Scientist: What surface does the binder cover on this target, a DUF1249 domain-containing protein from unclassified Xanthomonadaceae? The design is a 77-residue minibinder.

Target sequence: MSAVLSRIERLPRLSRLGWLMGLYAENHRKLERLLSPASLAEGRYLCAPAGRLPLRLEIICQHRFTTELALNYEMRDAAAAHSLPDPAAHIRCYHDARQAEATHFHVSRRWQDVLGLAPSPQVMLDHRLRMNTFLSKWLDYLHEQGYGRQALQAIPAKVLPKG

Starting binder: MSKKEIEKKIKEVVEKAKEALEKVRNPEKAGDPKELLKELIELLVEVMKLEYLEENPDLPFYFVHLGAAILKVKEKV

This is the structural model for those sequences.
């Protein structure tokens, strides 16, 4: 049973991998158009178009060919955040490959909490597809709502001690 | 499986991934593209399994590059 199903599923897995790599390429292009992350210094930024929720951007790490960043809405009210999904993404841009991926959404979840015990390679691939499809749609929404480099402001270094 | 055993496995898989990706970059040294494709797919699966077990920035890096290499080699098969 499982050996036959594994052989049949290998071909669909490669087509899903192709879909995922295309999605990563689209997300890199969308991030470049929205924020040009490679050209930003490490640090924190706020993007607050008039009448919209402020978007926080953190450029966590700039390497020669890789930018690591985080995007999330600025949350005002814990009660409101409790009842609605709160988009938050940790993203890596691989500029040499022209691909970007969301490495995780919702910081507090372990893979085991989302996927259960011993997920198959197909389940893991499908989870990556879902996360990065959501990122793709979120980036489109942000663009349409006027978020972007033009509304991006660096947050000054705190005058208070780190803590 | 201990954290030390997982980290040792990650290093082994990363070194194998580097070698396989060099074969993609150097087609004259690559040998049979069907065998290279199998090797790349097996490495991709190993990277996914290890990422499930431990957060390590090398794992998503090699996932992306192995994925791109698989698609490139598949076109030659």
């Amino acid at each position: 049973m499982s050996a036959v199903l594994s052989r049949i599923e290998r071909l669909p897995r490669l087509s899903r991998l192709g879909w995922l790599m295309g999605l990563y390429a689209e997300n890199h292009r969308k991030l470049e158009r929205l924020l040009s992350p490679a050209s930003l210094a490490e640090g924190r930024y706020l993007c607050a178009p008039a009448g919209r929720l402020p978007l926080r951007l953190e450029i966590i790490c700039q390497h020669r060919f890789t930018t690591e960043l985080a995007l999330n809405y600025e949350m005002r009210d814990a009660a409101a955040a409790h009842s609605l999904p709160d988009p938050a993404a940790h993203i890596r841009c691989y500029h040499d490959a022209r691909q970007a991926e969301a490495t995780h959404f919702h910081v507090s979840r372990r893979w085991q909490d989302v996927l259960g015990l011993a997920p198959s390679p197909q389940v893991m691939l499908d989870h990556r597809l879902r996360m990065n499809t959501f990122l793709s749609k979120w980036l489109d929404y942000l663009h349409e709502q006027g978020y972007g480099r033009q509304a991006l402001q660096a947050i000054p270094a705190k005058v208070l001690p780190k803590g | 499986m201990s954290k030390k055993e997982i980290e040792k496995k990650i290093k082994e898989v990363v070194e194998k991934a580097k070698e396989a990706l060099e074969k993609v970059r150097n087609p004259e040294k690559a040998g049979d593209p069907k065998e290279l494709l199998k090797e790349l797919i097996e490495l991709l699966v190993e990277v996914m399994k290890l990422e499930y077990l431990e957060e390590n920035p090398d794992l998503p890096f090699y996932f992306v590059h192995l994925g791109a290499a698989i698609l490139k080699v598949k076109e030659k098969v």

Colleague: It covers a largely hydrophobic helical surface, including target L14, L17, M21, Y24, W111 and P121, beside more polar strands carrying R92, Y94 and Q99. The binder's second and third helices make the contacts. All structures and binding effects here are computed, not measured.

Scientist: The first trial puts V45F+F63R into the starting design. What happens?

Colleague: The pair is predicted to be severely damaging, with no reliable bound arrangement. Originally, V45 in the second helix meets target P121, and F63 in the third nestles against target L20, Y24 and R128. Added bulk or a positive charge near R128 could be responsible.

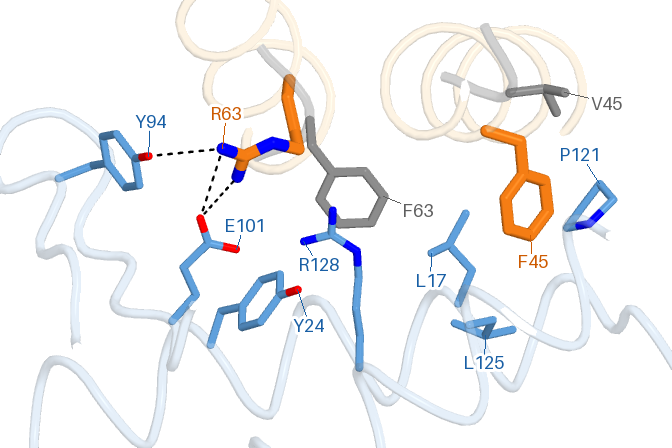
V45F+F63R near target Y24, P121 and R128, with old side chains gray, new ones orange and target residues blue. In every panel, a dashed line is a polar contact in that particular model; the description keeps to bonds found in a majority of the models.

Scientist: What about P57A, in the third helix?

Colleague: It underperforms in silico. Proline and alanine both only graze target R92. Binder E51, however, loses contact with target W111 and sits near target E101, where like charges may repel.

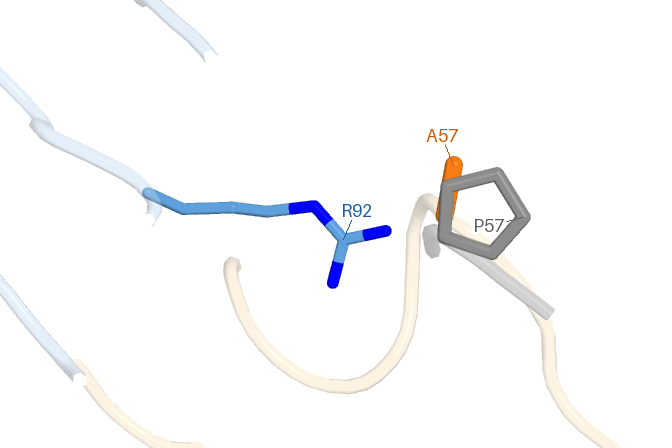
P57A beside target R92.

Scientist: And L44I+K49P, both in the second helix?

Colleague: They come out far behind in the prediction. Position 44 still meets target L17, and 49 still skims target M124. Proline may disrupt the helix, though the isoleucine's effect cannot be separated from it.

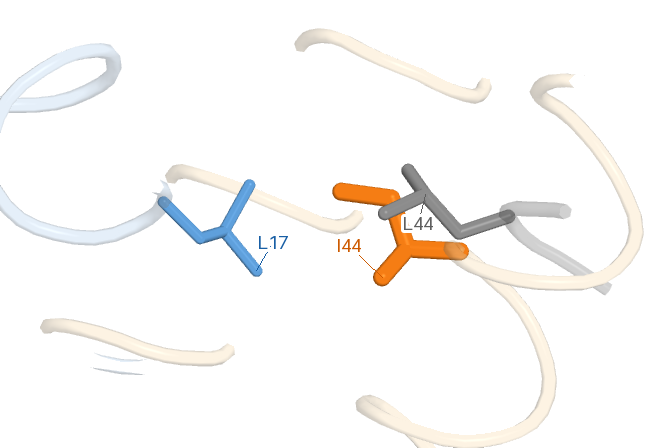
L44I beside target L17.

Scientist: How does F63I fare alone?

Colleague: It is predicted to be highly damaging, and the binder's placement becomes uncertain. A branched aliphatic side chain may fit poorly where the flat ring lay among target L20, Y24 and R128.

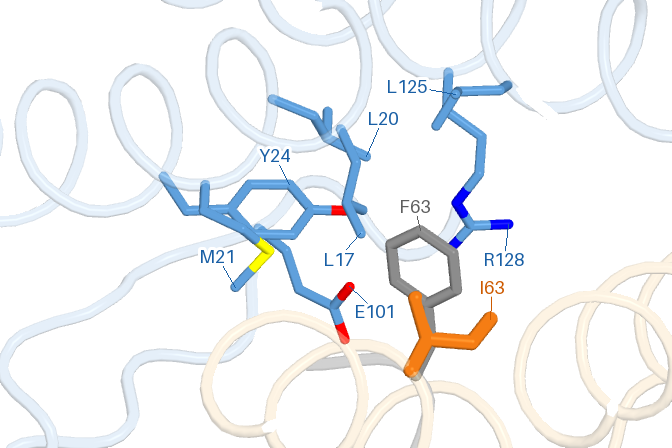
F63I among target L20, Y24 and R128.

Scientist: Suppose P57A+A68N go in together?

Colleague: That outperforms the start in silico and becomes the current lead. In the third helix, A68 only brushed target M21 and Q99, whereas N68 hydrogen-bonds to Q99. Since P57A alone lost ground, the gain probably comes from asparagine reaching that polar neighbour.

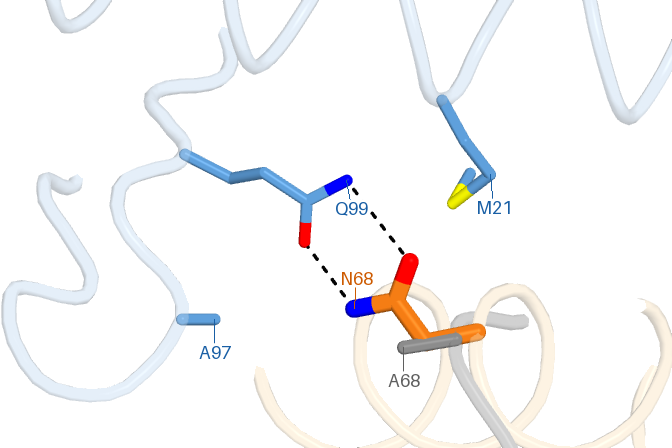
A68N near target M21 and Q99.

Scientist: With both carried forward, what does I41L do?

Colleague: It is predicted to be tolerated, leaving the current lead in place. This second-helix residue trades target L14 for L11, plausibly exchanging one hydrophobic contact for a similar one.

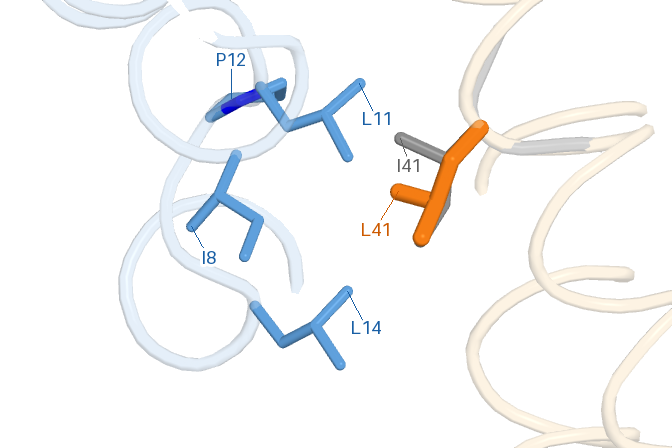
I41L near target L11 and L14.

Scientist: And N68W?

Colleague: It underperforms badly in silico. The hydrogen bond to target Q99 disappears, and tryptophan makes only glancing contact with M21 and Q99. Its large ring apparently finds no useful fit.

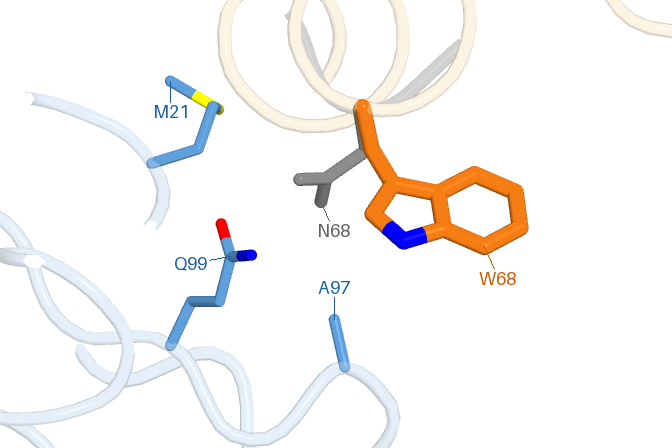
N68W near target M21 and Q99.

Scientist: What about G67I, one position earlier?

Colleague: The prediction puts it far behind. Glycine hardly touches target L17 and M21, while isoleucine presses against both. More contact need not help: a side chain here may keep the helix from settling close to the target.

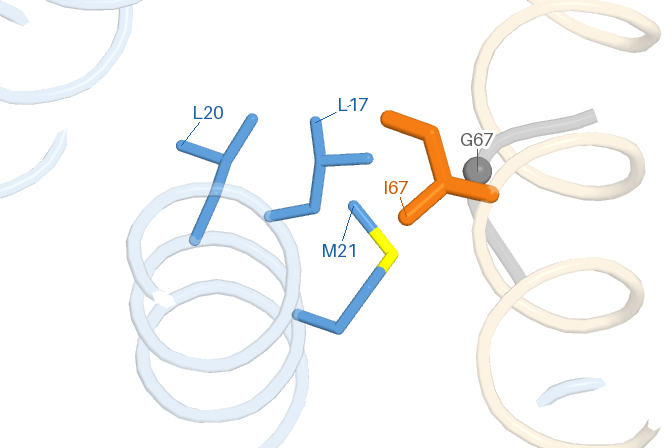
G67I facing target L17 and M21.

Scientist: How does L37F+F63G do?

Colleague: It is predicted to be damaging. In the second helix, L37 had no lasting contact; F37 reaches target L14, which binder I41 lets go. G63 gives up the ring's contacts with target L20, M21, Y24 and R128, a likely cost. The contacts don't explain why this pair suffers less than F63I.

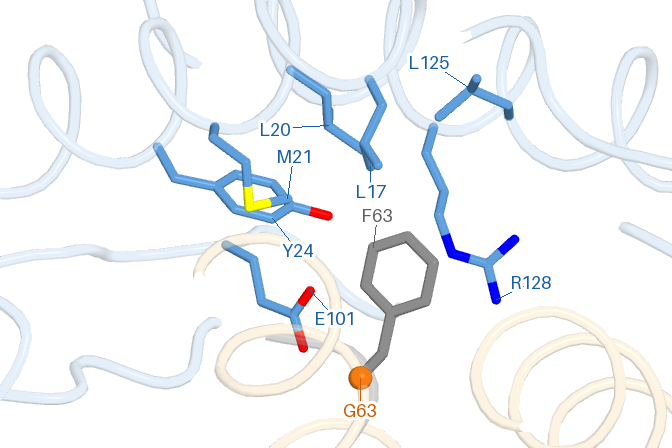
F63G among target L20, M21, Y24 and R128.

Scientist: Next is F61Y, in the third helix.

Colleague: It comes out ahead in the prediction and becomes the current lead. Phenylalanine lay against target Y94 and made a backbone hydrogen bond with it. Tyrosine keeps the ring contact, though not that bond, and also touches and hydrogen-bonds to target D96. Its hydroxyl seems well suited to this acidic loop residue.

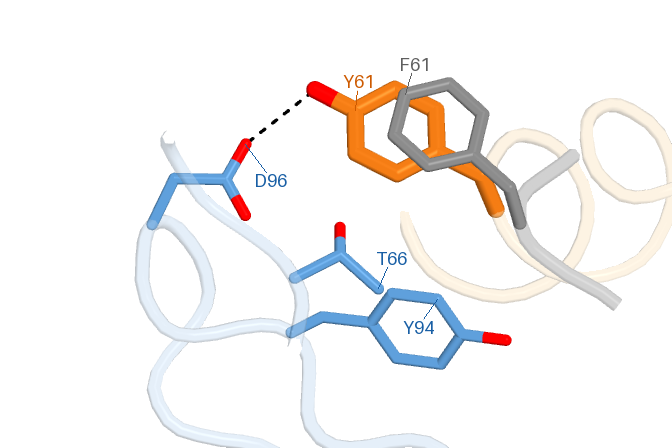
F61Y beside target Y94 and D96.

Scientist: Keeping Y61, what about the same substitution two positions along, F63Y?

Colleague: That underperforms in silico. The ring retains target L20, M21 and R128 but loses Y24. With no new hydrogen bond, the hydroxyl may be a burden in these mostly nonpolar surroundings.

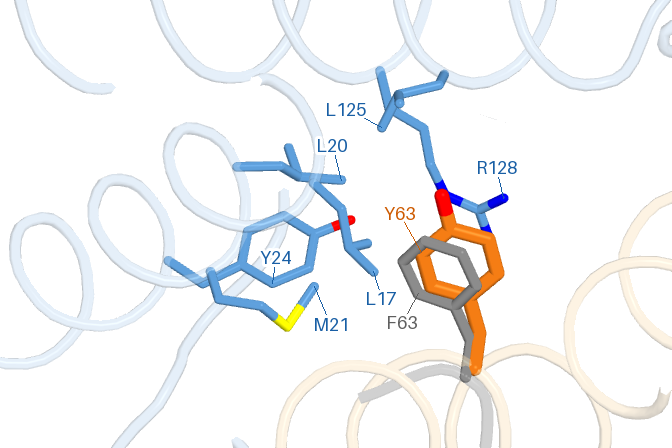
F63Y among target L20, M21, Y24 and R128.

Scientist: And Y61H?

Colleague: It is predicted to be damaging. Histidine stays against target Y94 but loses D96, hydrogen bond included. It is probably too short to span both.

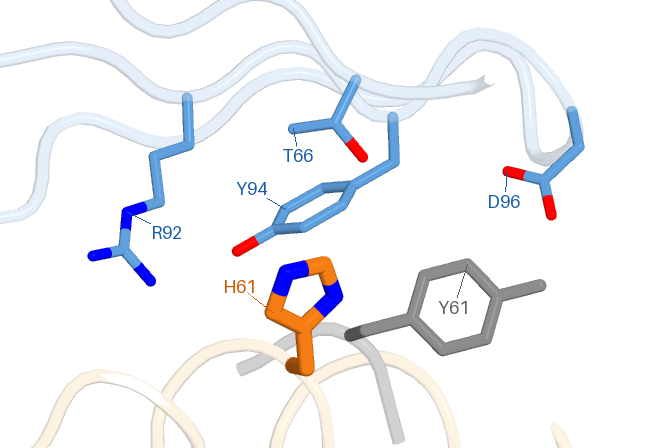
Y61H beside target Y94 and D96.

Scientist: What comes of M48F+Y61F?

Colleague: They fall far behind in the prediction. F61 gives up target D96, undoing the earlier gain. In the second helix, M48 touched target P121 and M124; F48 keeps M124 but leaves P121 for L125 and R128. The rigid ring may add to the cost, but it isn't tried alone.

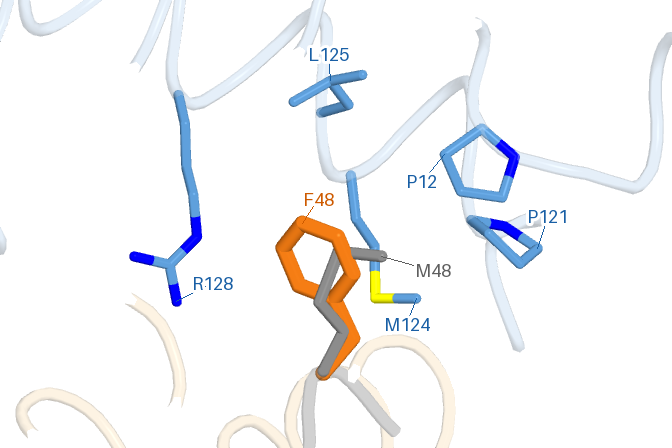
M48F among target P121, M124, L125 and R128.

Scientist: How about G67N?

Colleague: It is predicted to be very damaging. Like isoleucine, asparagine pushes against target L17 and M21, and binder F63, V64 and I70 lose contact with target M21, Q99 and L14, respectively. With polar and nonpolar replacements both faring poorly, space is the likely constraint.

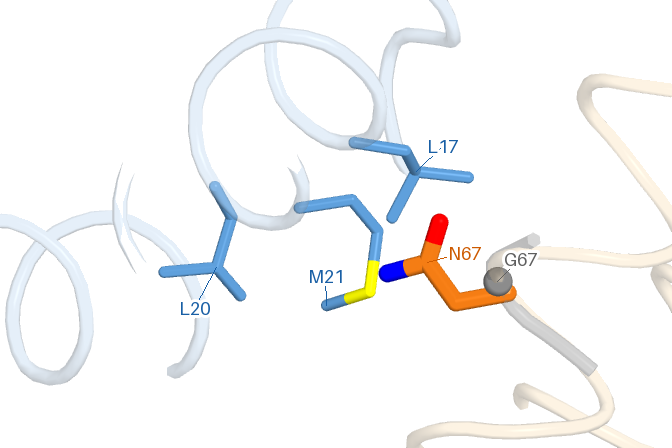
G67N facing target L17 and M21.

Scientist: And I41L+P60W?

Colleague: They come out level with the current lead in the prediction. L41 again moves from target L14 to L11. In the third helix, P60 only skirted target R92, Y94 and E101, whereas W60 rests against R92, E101, T103 and R128. There seems to be room, but the extra contact brings no net gain.

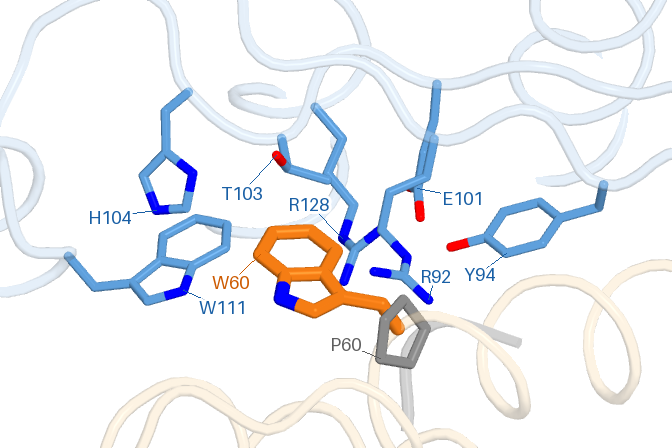
P60W near target R92, E101, T103 and R128.

Scientist: What does K49S+N68L give?

Colleague: The pair is predicted to be tolerated, without displacing the current lead. Position 49 stays marginal to target M124. L68 replaces the hydrogen bond to target Q99 with close contact to M21 and Q99, suggesting that a medium-sized side chain can serve here by either means.

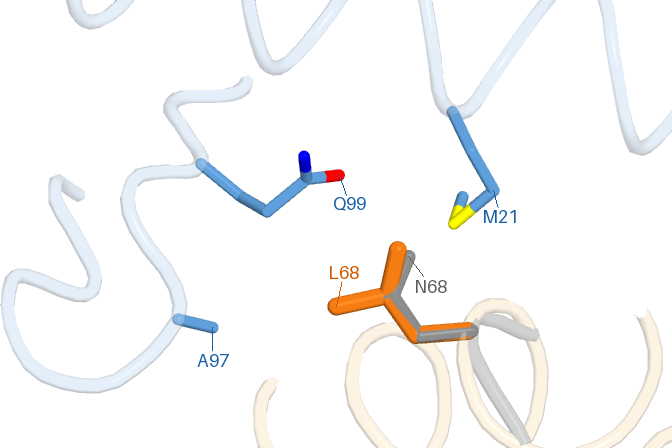
N68L near target M21 and Q99.

Scientist: Now E51T+P60G?

Colleague: This outperforms the current lead in silico and takes its place. In the second helix, T51 gives up glutamate's salt bridge to target R128 and nestles against W111. G60, like proline, hardly touches the target's strands, but binder E55 gains a salt bridge to target R92, and A57 settles against R92 too. Less negative charge near target E101 or a more flexible backbone could help; neither substitution is isolated.

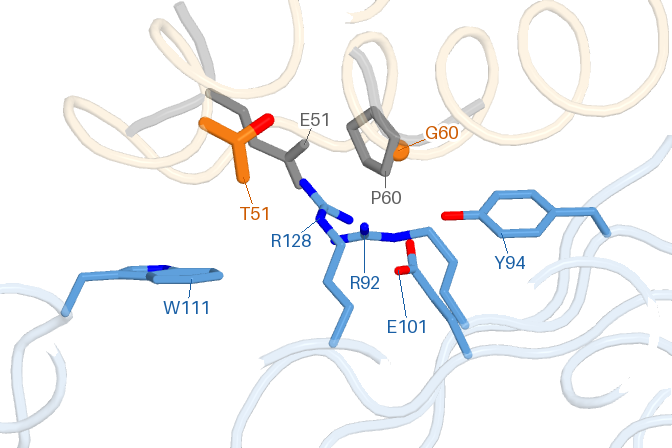
E51T+P60G near target R92, E101, W111 and R128.

Scientist: On that design, what about K49T+G60Y?

Colleague: The prediction is essentially unchanged, so the current lead stays. T49 still only brushes target M124. Y60 lies against target R92 and T103, while binder E55 and A57 lose their hold on R92 and E55 hydrogen-bonds to target H104. The gains and losses may cancel.

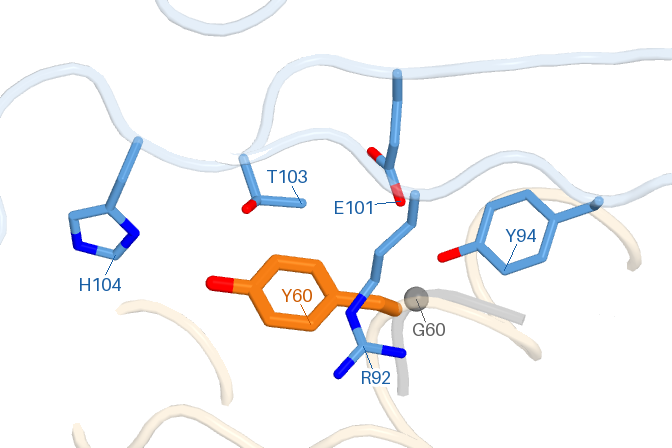
G60Y near target R92, T103 and H104.

Scientist: And K49M+Y52F?

Colleague: They are predicted to be tolerated, with no advantage. M49 makes firmer contact with target M124 than lysine did. In the second helix, Y52 touched target W111, Q112 and P119 and hydrogen-bonded to the G116 backbone; F52 instead meets L115 and M124. New hydrophobic contacts may offset the lost bond.

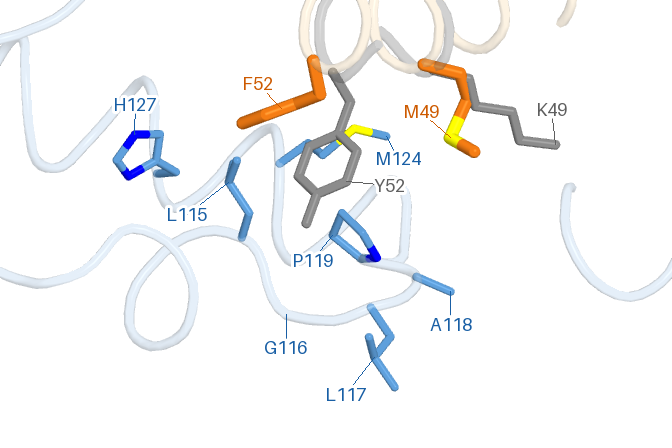
K49M+Y52F near target L115, G116, P119 and M124.

Scientist: Which design is best overall?

Colleague: The one carrying E51T+P57A+P60G+F61Y+A68N. It comes out far ahead of the start in the prediction, with a confidently modelled interface.

Final binder: MSKKEIEKKIKEVVEKAKEALEKVRNPEKAGDPKELLKELIELLVEVMKLTYLEENADLGYYFVHLGNAILKVKEKV

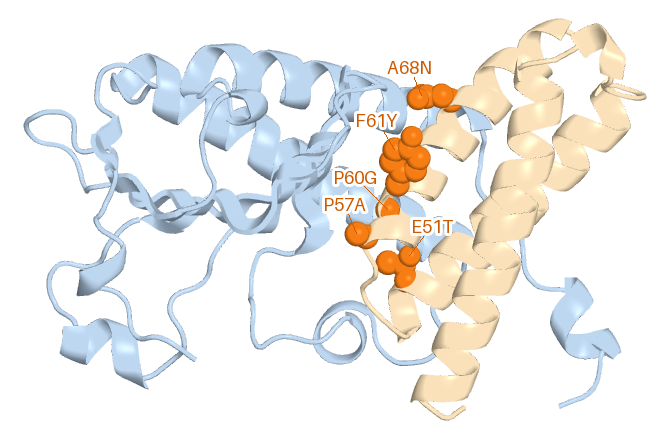
The final complex, with the target pale blue, the binder pale orange and side chains that differ from the start as orange spheres.

Scientist: So what does this target want from a binder?

Colleague: The predictions favor a hydrophobic centre with well-placed polar contacts around it. Binder I41, L44, I70 and L71 cover target L14, L17 and M21, while V45 and M48 cover the P121 region and V64 meets Y24 and Y94. Phenylalanine is preferred at binder position 63, against target L20, M21, Y24 and R128, and glycine at 67, where room appears scarce.

Around these, they favor tyrosine at 61, reaching target Y94 and D96, and a medium-sized residue at 68, asparagine or leucine, beside Q99. T51 and G60 are favored together, with T51 against target W111 and binder E55 pairing with R92. Positions 41, 49, 52 and 60 accept some variation in the combinations tried.

They argue against replacing F63, enlarging G67, putting tryptophan at 68 or losing the reach of Y61. Proline at 49 and phenylalanine at 45 or 48 are also suspect, though each appears only alongside another substitution.